# Substitutions in a minibinder against a Propionibacterium MarR family protein

The target is a MarR family protein from Propionibacterium, or possibly one domain of it.

Target sequence: MCADMVEATRQTSVDALQRIRETRELVARISPAIRRGGLSLEAFLALSALQGASPRGLSMSELAKSTGATPPTLTRHIDTLAARSMVYREIDVRDRRSTVIHISKIGRAAISRIDEQLDAMV

Starting binder, 89 residues: MSPLDEEFFDELEELFELMVGGGSKEEFLRELKKFLDKYKDVERYYDFLAELEDFAYEVSSLEDESYMSAAWEFDRIIDDIFDFLLAAD

In silico complex, binder last:
Amino acid sequence: MCADMVEATRQTSVDALQRIRETRELVARISPAIRRGGLSLEAFLALSALQGASPRGLSMSELAKSTGATPPTLTRHIDTLAARSMVYREIDVRDRRSTVIHISKIGRAAISRIDEQLDAMV
Amino acid sequence: MSPLDEEFFDELEELFELMVGGGSKEEFLRELKKFLDKYKDVERYYDFLAELEDFAYEVSSLEDESYMSAAWEFDRIIDDIFDFLLAAD
């Protein structure tokens, strides 16, 4: 590896660390607003993924892949959202042993409320 | 959430606002210790308080100029507590 490639590799690592720090700072800044809107960050991310996949919805495995959450953690969030009527489950017409998760009208309203909180920040 | 849970959580958010709003490390740790002492006998919060005590210890080891770097970790703890309190609803 020539000196130019070694320095370029080091600069890429520095850029990645800076992006990680910036993301952590962003999360710390916006999470209180998301909670004021009634959701934890992880619940909001799951709900947002479902909105983006509407009207098709997502299976649990697709949702885990989309959010990066582990299946047990995601199941807890989906159960909480379902208990609050923000999502609902539907049996997949092609595979009756699997379910598809959809965002509800109440879930869309929750996202809109959080969007208003985030807009109020700047 | 119960009225007690709401009070607990509101005060926890106030501690976060103190940290990110420019409170000194000494002031933050003092207020956090008061918070921990206030709720020390509330059994349902024992796991939360234990984690926050560990967090206080970690913050105490940071330099005064850089303790704000722990804000992300504090937010994650608060978010997990929030999610738990909502699930109990």
């Amino acid at each position: 590896m020539c000196a130019d490639m070694v320095e370029a590799t080091r600069q890429t690592s520095v850029d990645a660390l800076q992006r990680i720090r910036e993301t952590r700072e962003l999360v710390a800044r916006i999470s209180p607003a998301i909670r004021r809107g009634g959701l934890s960050l992880e619940a909001f991310l799951a709900l947002s993924a479902l909105q983006g996949a509407s009207p098709r919805g997502l299976s649990m495995s697709e949702l885990a892949k989309s959010t990066g959450a582990t299946p047990p953690t995601l199941t807890r969030h989906i159960d909480t959202l379902a208990a609050r009527s923000m999502v609902y489950r539907e049996i997949d017409v092609r595979d009756r042993r699997s379910t598809v998760i959809h965002i509800s009208k109440i879930g869309r309203a929750a996202i809109s409320r959080i969007d208003e909180q985030l807009d109020a920040m700047v | 959430m119960s009225p007690l849970d709401e009070e607990f959580f509101d005060e926890l958010e106030e501690l976060f606002e103190l940290m990110v709003g420019g409170g000194s490390k000494e002031e933050f740790l003092r207020e956090l210790k008061k918070f921990l002492d206030k709720y020390k006998d509330v059994e349902r919060y024992y796991d939360f308080l234990a984690e926050l005590e560990d967090f206080a210890y970690e913050v105490s080891s940071l330099e005064d100029e850089s303790y704000m770097s722990a804000a992300w970790e504090f937010d994650r703890i608060i978010d997990d507590i929030f999610d738990f309190l909502l699930a109990a609803d």

The site is arginine-rich, running along a target helix from Arg24 to Arg36, through a loop at Gly38 to Ser40 and into Leu41, with Arg76 and His77 nearby. Every structure and outcome here comes from computational prediction, with nothing measured.

The binder presents its first and fourth helices. Its Glu13, Asp75 and Asp79 form salt bridges with target Arg35, while its Phe16, Trp72 and Phe82 supply aromatic packing. Each mutant is made from the working design, the best so far, and compared with it.

## Phenylalanine 16 to valine, aspartate 79 to tyrosine, phenylalanine 82 to tryptophan

With these substitutions, the binder appears, by prediction, to bind far less tightly. No reliable pose emerges. Tyrosine cannot reproduce the salt bridge from Asp79 to target Arg35, but both phenylalanines also pack on the target, so the cause may be shared.

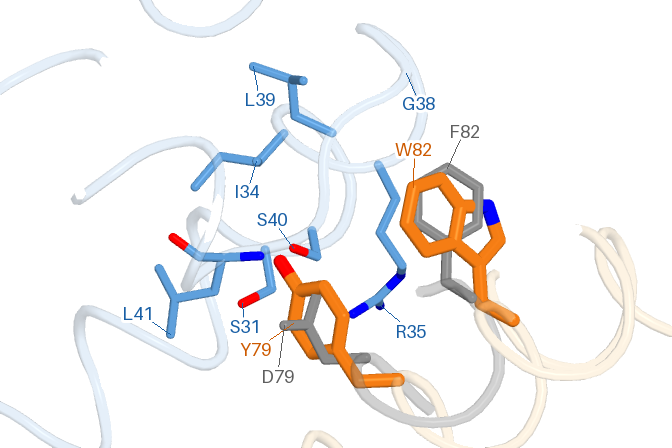
Aspartate 79 to tyrosine and phenylalanine 82 to tryptophan near target Arg35 and Ser40, with old side chains gray, new ones orange and target residues blue. These views use one predicted model apiece and draw its polar contacts as dashes; the discussion ignores those that don't recur across predictions.

## Glutamate 13 to aspartate, aspartate 79 to histidine, phenylalanine 82 to serine, alanine 87 to glutamine

Applied to this binder, the combination is predicted to be highly detrimental. Its placement is uncertain. Histidine removes a negative charge beside target Arg35, and serine gives up the ring covering the target loop; either could matter.

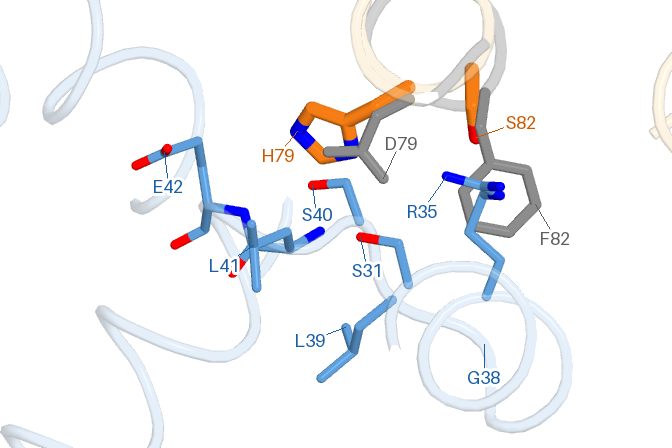
Aspartate 79 to histidine and phenylalanine 82 to serine, overlaid on the earlier pose near target Arg35 and Ser40.

## Glutamate 17 to aspartate, aspartate 75 to lysine, phenylalanine 82 to lysine, phenylalanine 84 to tryptophan

Introduce these and you get a steep decline in predicted binding. The mutant has no dependable pose. Both lysines replace residues that touch target Arg35, so charge repulsion is a plausible contributor.

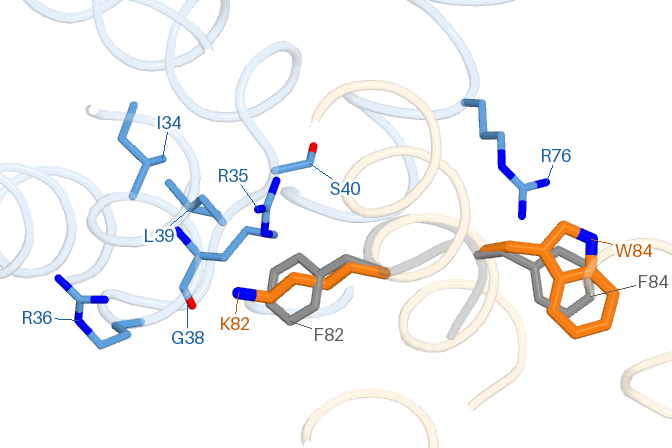
Phenylalanine 82 to lysine and phenylalanine 84 to tryptophan, overlaid on the earlier pose near target Arg35 and Arg76.

## Phenylalanine 9 to tyrosine, arginine 76 to lysine, phenylalanine 84 to lysine

Here the substitutions lower predicted binding. Binder Tyr9 still packs on target Arg35, but Lys76 loses the arginine's hydrogen bond to target Ser31 and its packing on Leu41. Binder Lys84 also grazes the like-charged target Arg76. Either change might contribute.

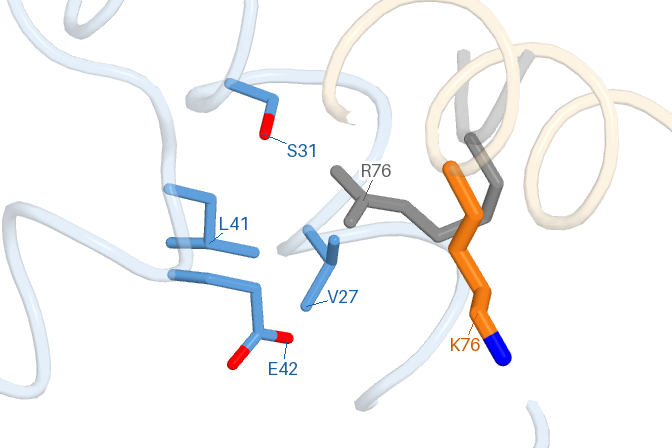
Arginine 76 to lysine near target Ser31 and Leu41.

## Glutamate 13 to leucine, arginine 76 to histidine, phenylalanine 84 to isoleucine

Modelling this mutant suggests much poorer binding. It cannot be placed reliably. Leucine forfeits a salt bridge to target Arg35, and histidine may be too short to reach target Ser31.

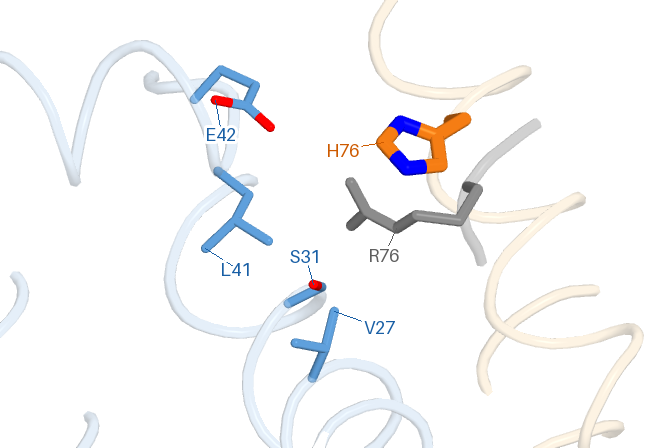
Arginine 76 to histidine near target Ser31 and Leu41.

## Phenylalanine 8 to valine

This substitution is predicted to leave binding about unchanged. Neither side chain makes steady contact with the target. Binder Leu86 gains packing on target Arg84 without evident benefit, and the starting sequence remains the working design.

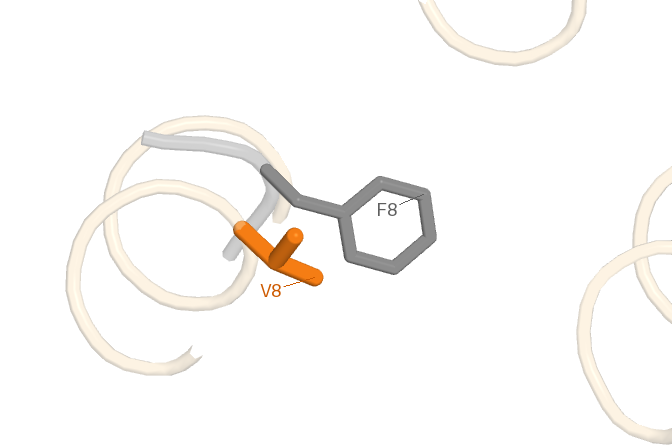
Phenylalanine 8 to valine, with no target residue close enough to draw.

## Glutamate 13 to valine, isoleucine 78 to proline, phenylalanine 82 to leucine

With these substitutions, the modelled binder appears to bind far less tightly. No convincing pose is found. All three original residues touch target Arg35, and proline may also distort the binder's fourth helix.

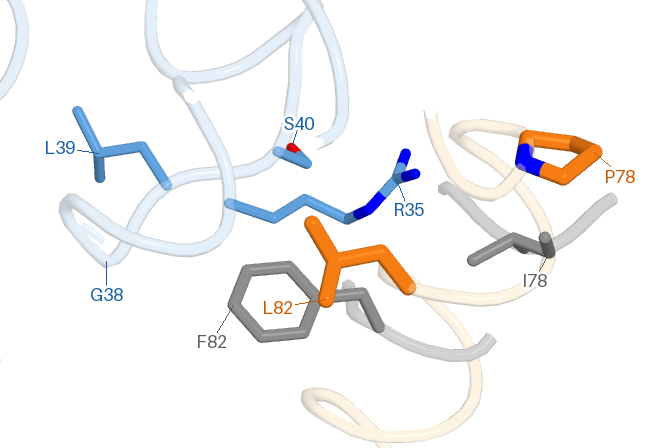
Isoleucine 78 to proline and phenylalanine 82 to leucine, overlaid on the earlier pose near target Arg35 and Leu39.

## Glutamate 13 to lysine, phenylalanine 16 to isoleucine, aspartate 75 to phenylalanine, phenylalanine 84 to tryptophan

This set is predicted to be severely detrimental. The pose is unresolved, but two of the three acids around target Arg35 are gone, one replaced by a positive charge, which probably works against binding.

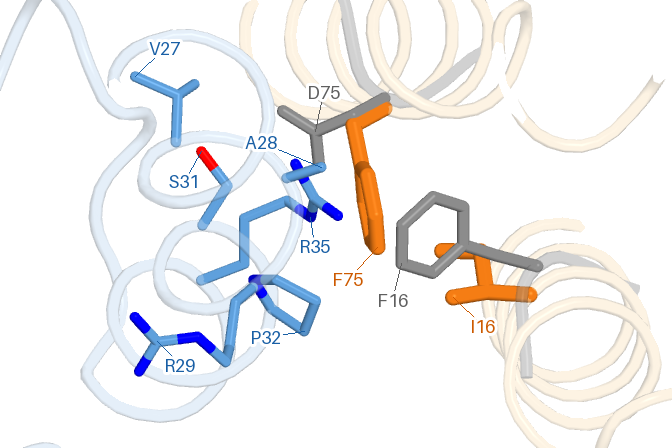
Phenylalanine 16 to isoleucine and aspartate 75 to phenylalanine, overlaid on the earlier pose near target Ala28 and Arg35.

## Glutamate 13 to glycine

Introduce this substitution and predicted binding falls sharply. Even alone, it leaves no trustworthy pose. The lost salt bridge to target Arg35 is a likely reason, though glycine could also loosen the binder's first helix.

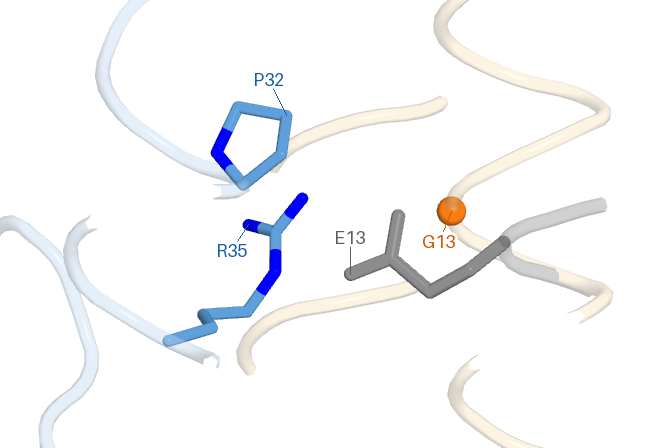
Glutamate 13 to glycine near target Pro32 and Arg35.

## Phenylalanine 16 to tyrosine

Here tyrosine keeps predicted binding roughly steady. The ring still packs on target Pro32, while packing on Ala28 becomes a hydrogen bond to that residue's backbone. The exchange seems about even, and it is not carried forward.

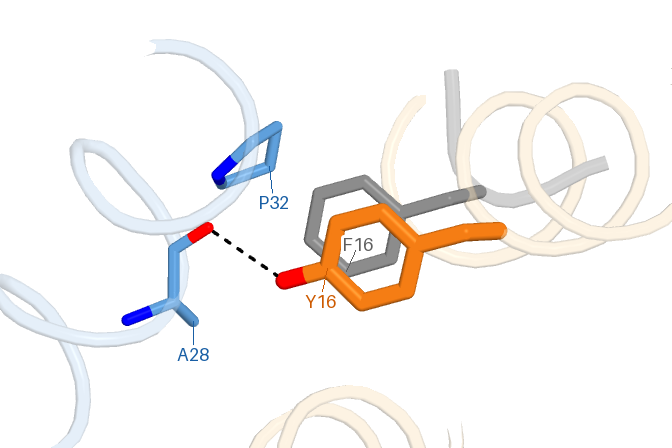
Phenylalanine 16 to tyrosine beside target Ala28 and Pro32.

## Alanine 71 to glutamine, aspartate 75 to glutamate, leucine 86 to aspartate, alanine 87 to aspartate

The calculation suggests far poorer binding for this mutant. Its pose is undetermined. Of the replaced residues, only Asp75 makes substantial contacts, with target Ala28, Ser31 and Arg35. Extra negative charge is apparently no guarantee at this basic site.

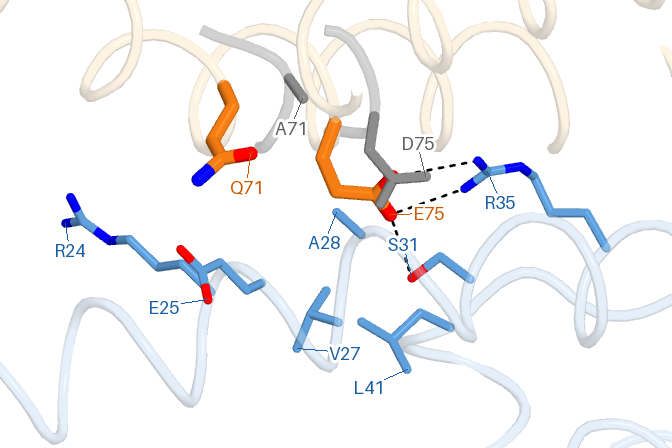
Alanine 71 to glutamine and aspartate 75 to glutamate near target Ala28, Ser31 and Arg35.

## Glutamate 13 to aspartate, phenylalanine 16 to leucine, aspartate 79 to glutamate

Together these are predicted to strengthen binding, and the mutant becomes the working design. Both acids keep their salt bridges to target Arg35, and Asp13 adds packing on Pro32. Leu16 still covers target Ala28 and Pro32. Glu79 retains the hydrogen bond to the backbone of target Leu41, though it stops packing on that residue.

Elsewhere, binder Glu17 gains packing on target Pro32 and a salt bridge to Arg36, binder Val20 reaches target Arg29, and binder Phe9 leaves Arg35. The first helix may be seated better, but no single substitution can take the credit.

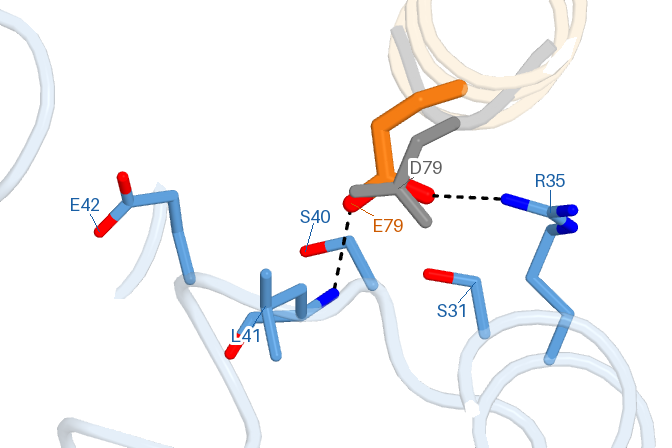
Aspartate 79 to glutamate near target Arg35, Ser40 and Leu41.

## Glutamate 14 to tyrosine, leucine 16 to arginine, aspartate 75 to proline, phenylalanine 82 to leucine

With these changes, the binder is expected to bind far less tightly. No credible pose remains. Arginine puts charge against the nonpolar target Ala28 and Pro32, while proline removes a salt bridge and may kink the helix.

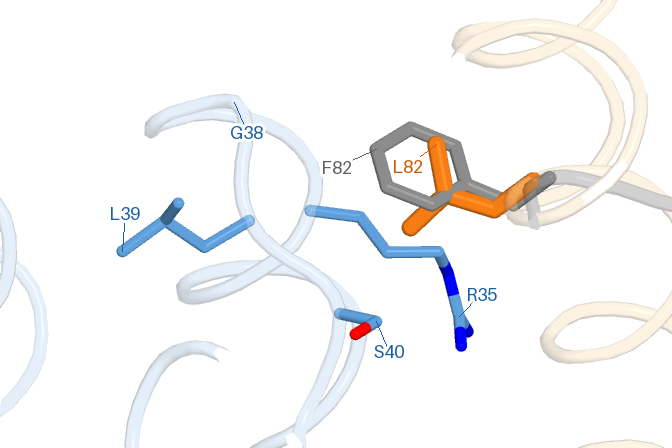
Phenylalanine 82 to leucine, overlaid on the earlier pose near target Arg35 and Leu39.

## Methionine 68 to lysine

Applied to this binder, lysine is predicted to be beneficial, and it joins the working design. Neither residue touches the target consistently, so the contacts do not explain the gain.

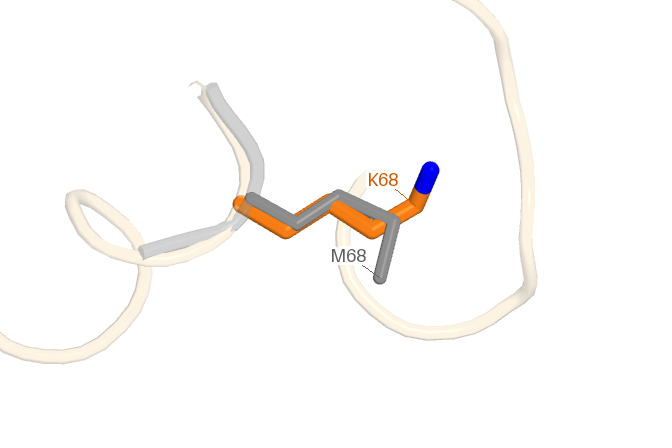
Methionine 68 to lysine, with no target residue close enough to draw.

## Aspartate 13 to tyrosine, glutamate 17 to glycine, phenylalanine 82 to tryptophan

Introduce these and you get a large drop in predicted binding. The mutant lacks a reliable pose. The first helix surrenders the acids paired with target Arg35 and Arg36, a likely cost that obscures any effect of tryptophan.

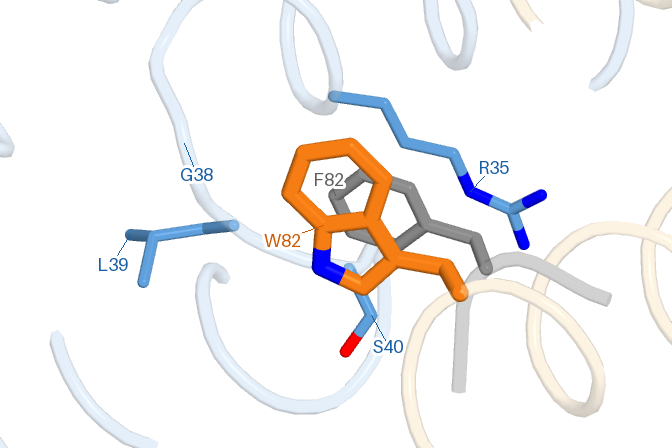
Phenylalanine 82 to tryptophan near target Arg35 and Leu39.

## Valine 20 to isoleucine, aspartate 75 to glutamate, isoleucine 78 to valine

Here the substitutions greatly lower predicted binding. Yet Glu75 keeps the aspartate's contacts and adds target Val27, and Val78 still packs on Arg35. Ile20 now packs on target Ala28, while binder Leu16 loses that contact. These modest shifts do not explain so large a decline.

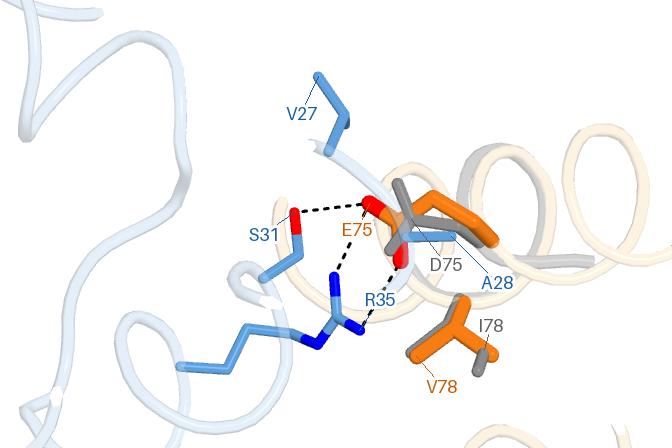
Aspartate 75 to glutamate and isoleucine 78 to valine near target Ser31 and Arg35.

## Phenylalanine 9 to isoleucine, glutamate 14 to arginine, serine 66 to glutamate, tryptophan 72 to tyrosine

Modelling this combination suggests better binding, and it is carried forward. Tyr72 preserves the packing on target Arg24 and Val27, Ile9 only brushes Arg35, and neither Arg14 nor Glu66 holds a steady contact. Binder Asp10 gains a salt bridge to target Arg36, which may explain the improvement, though no substitution is isolated.

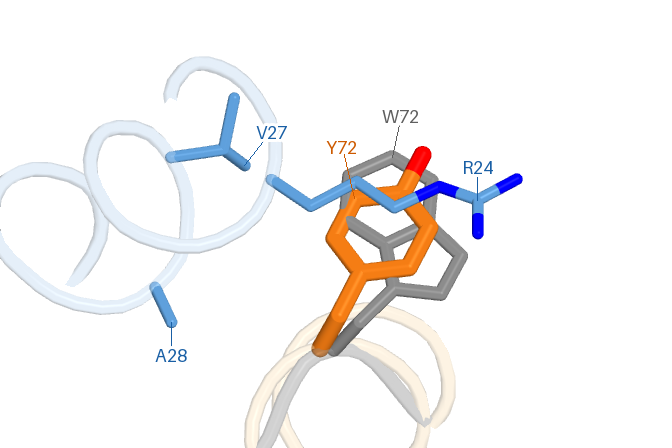
Tryptophan 72 to tyrosine against target Arg24 and Val27.

## What this target wants

That last mutant is the best overall, predicted to bind far better than the starting design, with a confidently modelled interface.

Final sequence: MSPLDEEFIDELDRLLELMVGGGSKEEFLRELKKFLDKYKDVERYYDFLAELEDFAYEVSSLEDEEYKSAAYEFDRIIEDIFDFLLAAD

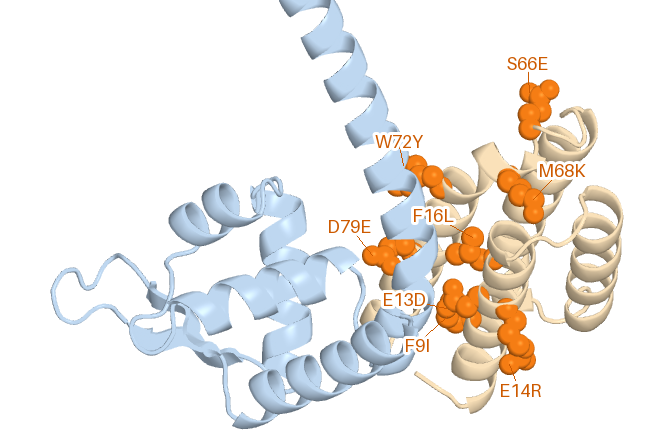
The final complex, with the target pale blue, the binder pale orange and side chains that differ from the start as orange spheres.

The predictions favor well-placed acids around two target arginines: binder Asp13, Asp75 and Glu79 for Arg35, and Asp10 and Glu17 for Arg36. Binder Asp83 also pairs with target Arg76. Positions 13 and 79 accept either acid, whereas both mutants with glutamate at 75 fare badly, albeit alongside other changes.

Packing comes from leucine or an aromatic residue at binder position 16, over target Ala28 and Pro32, and an aromatic ring at 72, over Arg24 and Val27. Binder Ile78 rests on target Arg35, and Phe82 spans that arginine and the adjoining loop. Both look worth keeping, as does binder Arg76, although none is tested alone and the arginine's early contacts do not persist.

The predictions argue against removing or reversing the negative charges around target Arg35, and against proline or glycine in the contacting helices. The only single substitution supporting that warning is at position 13; the rest is inferred from combinations.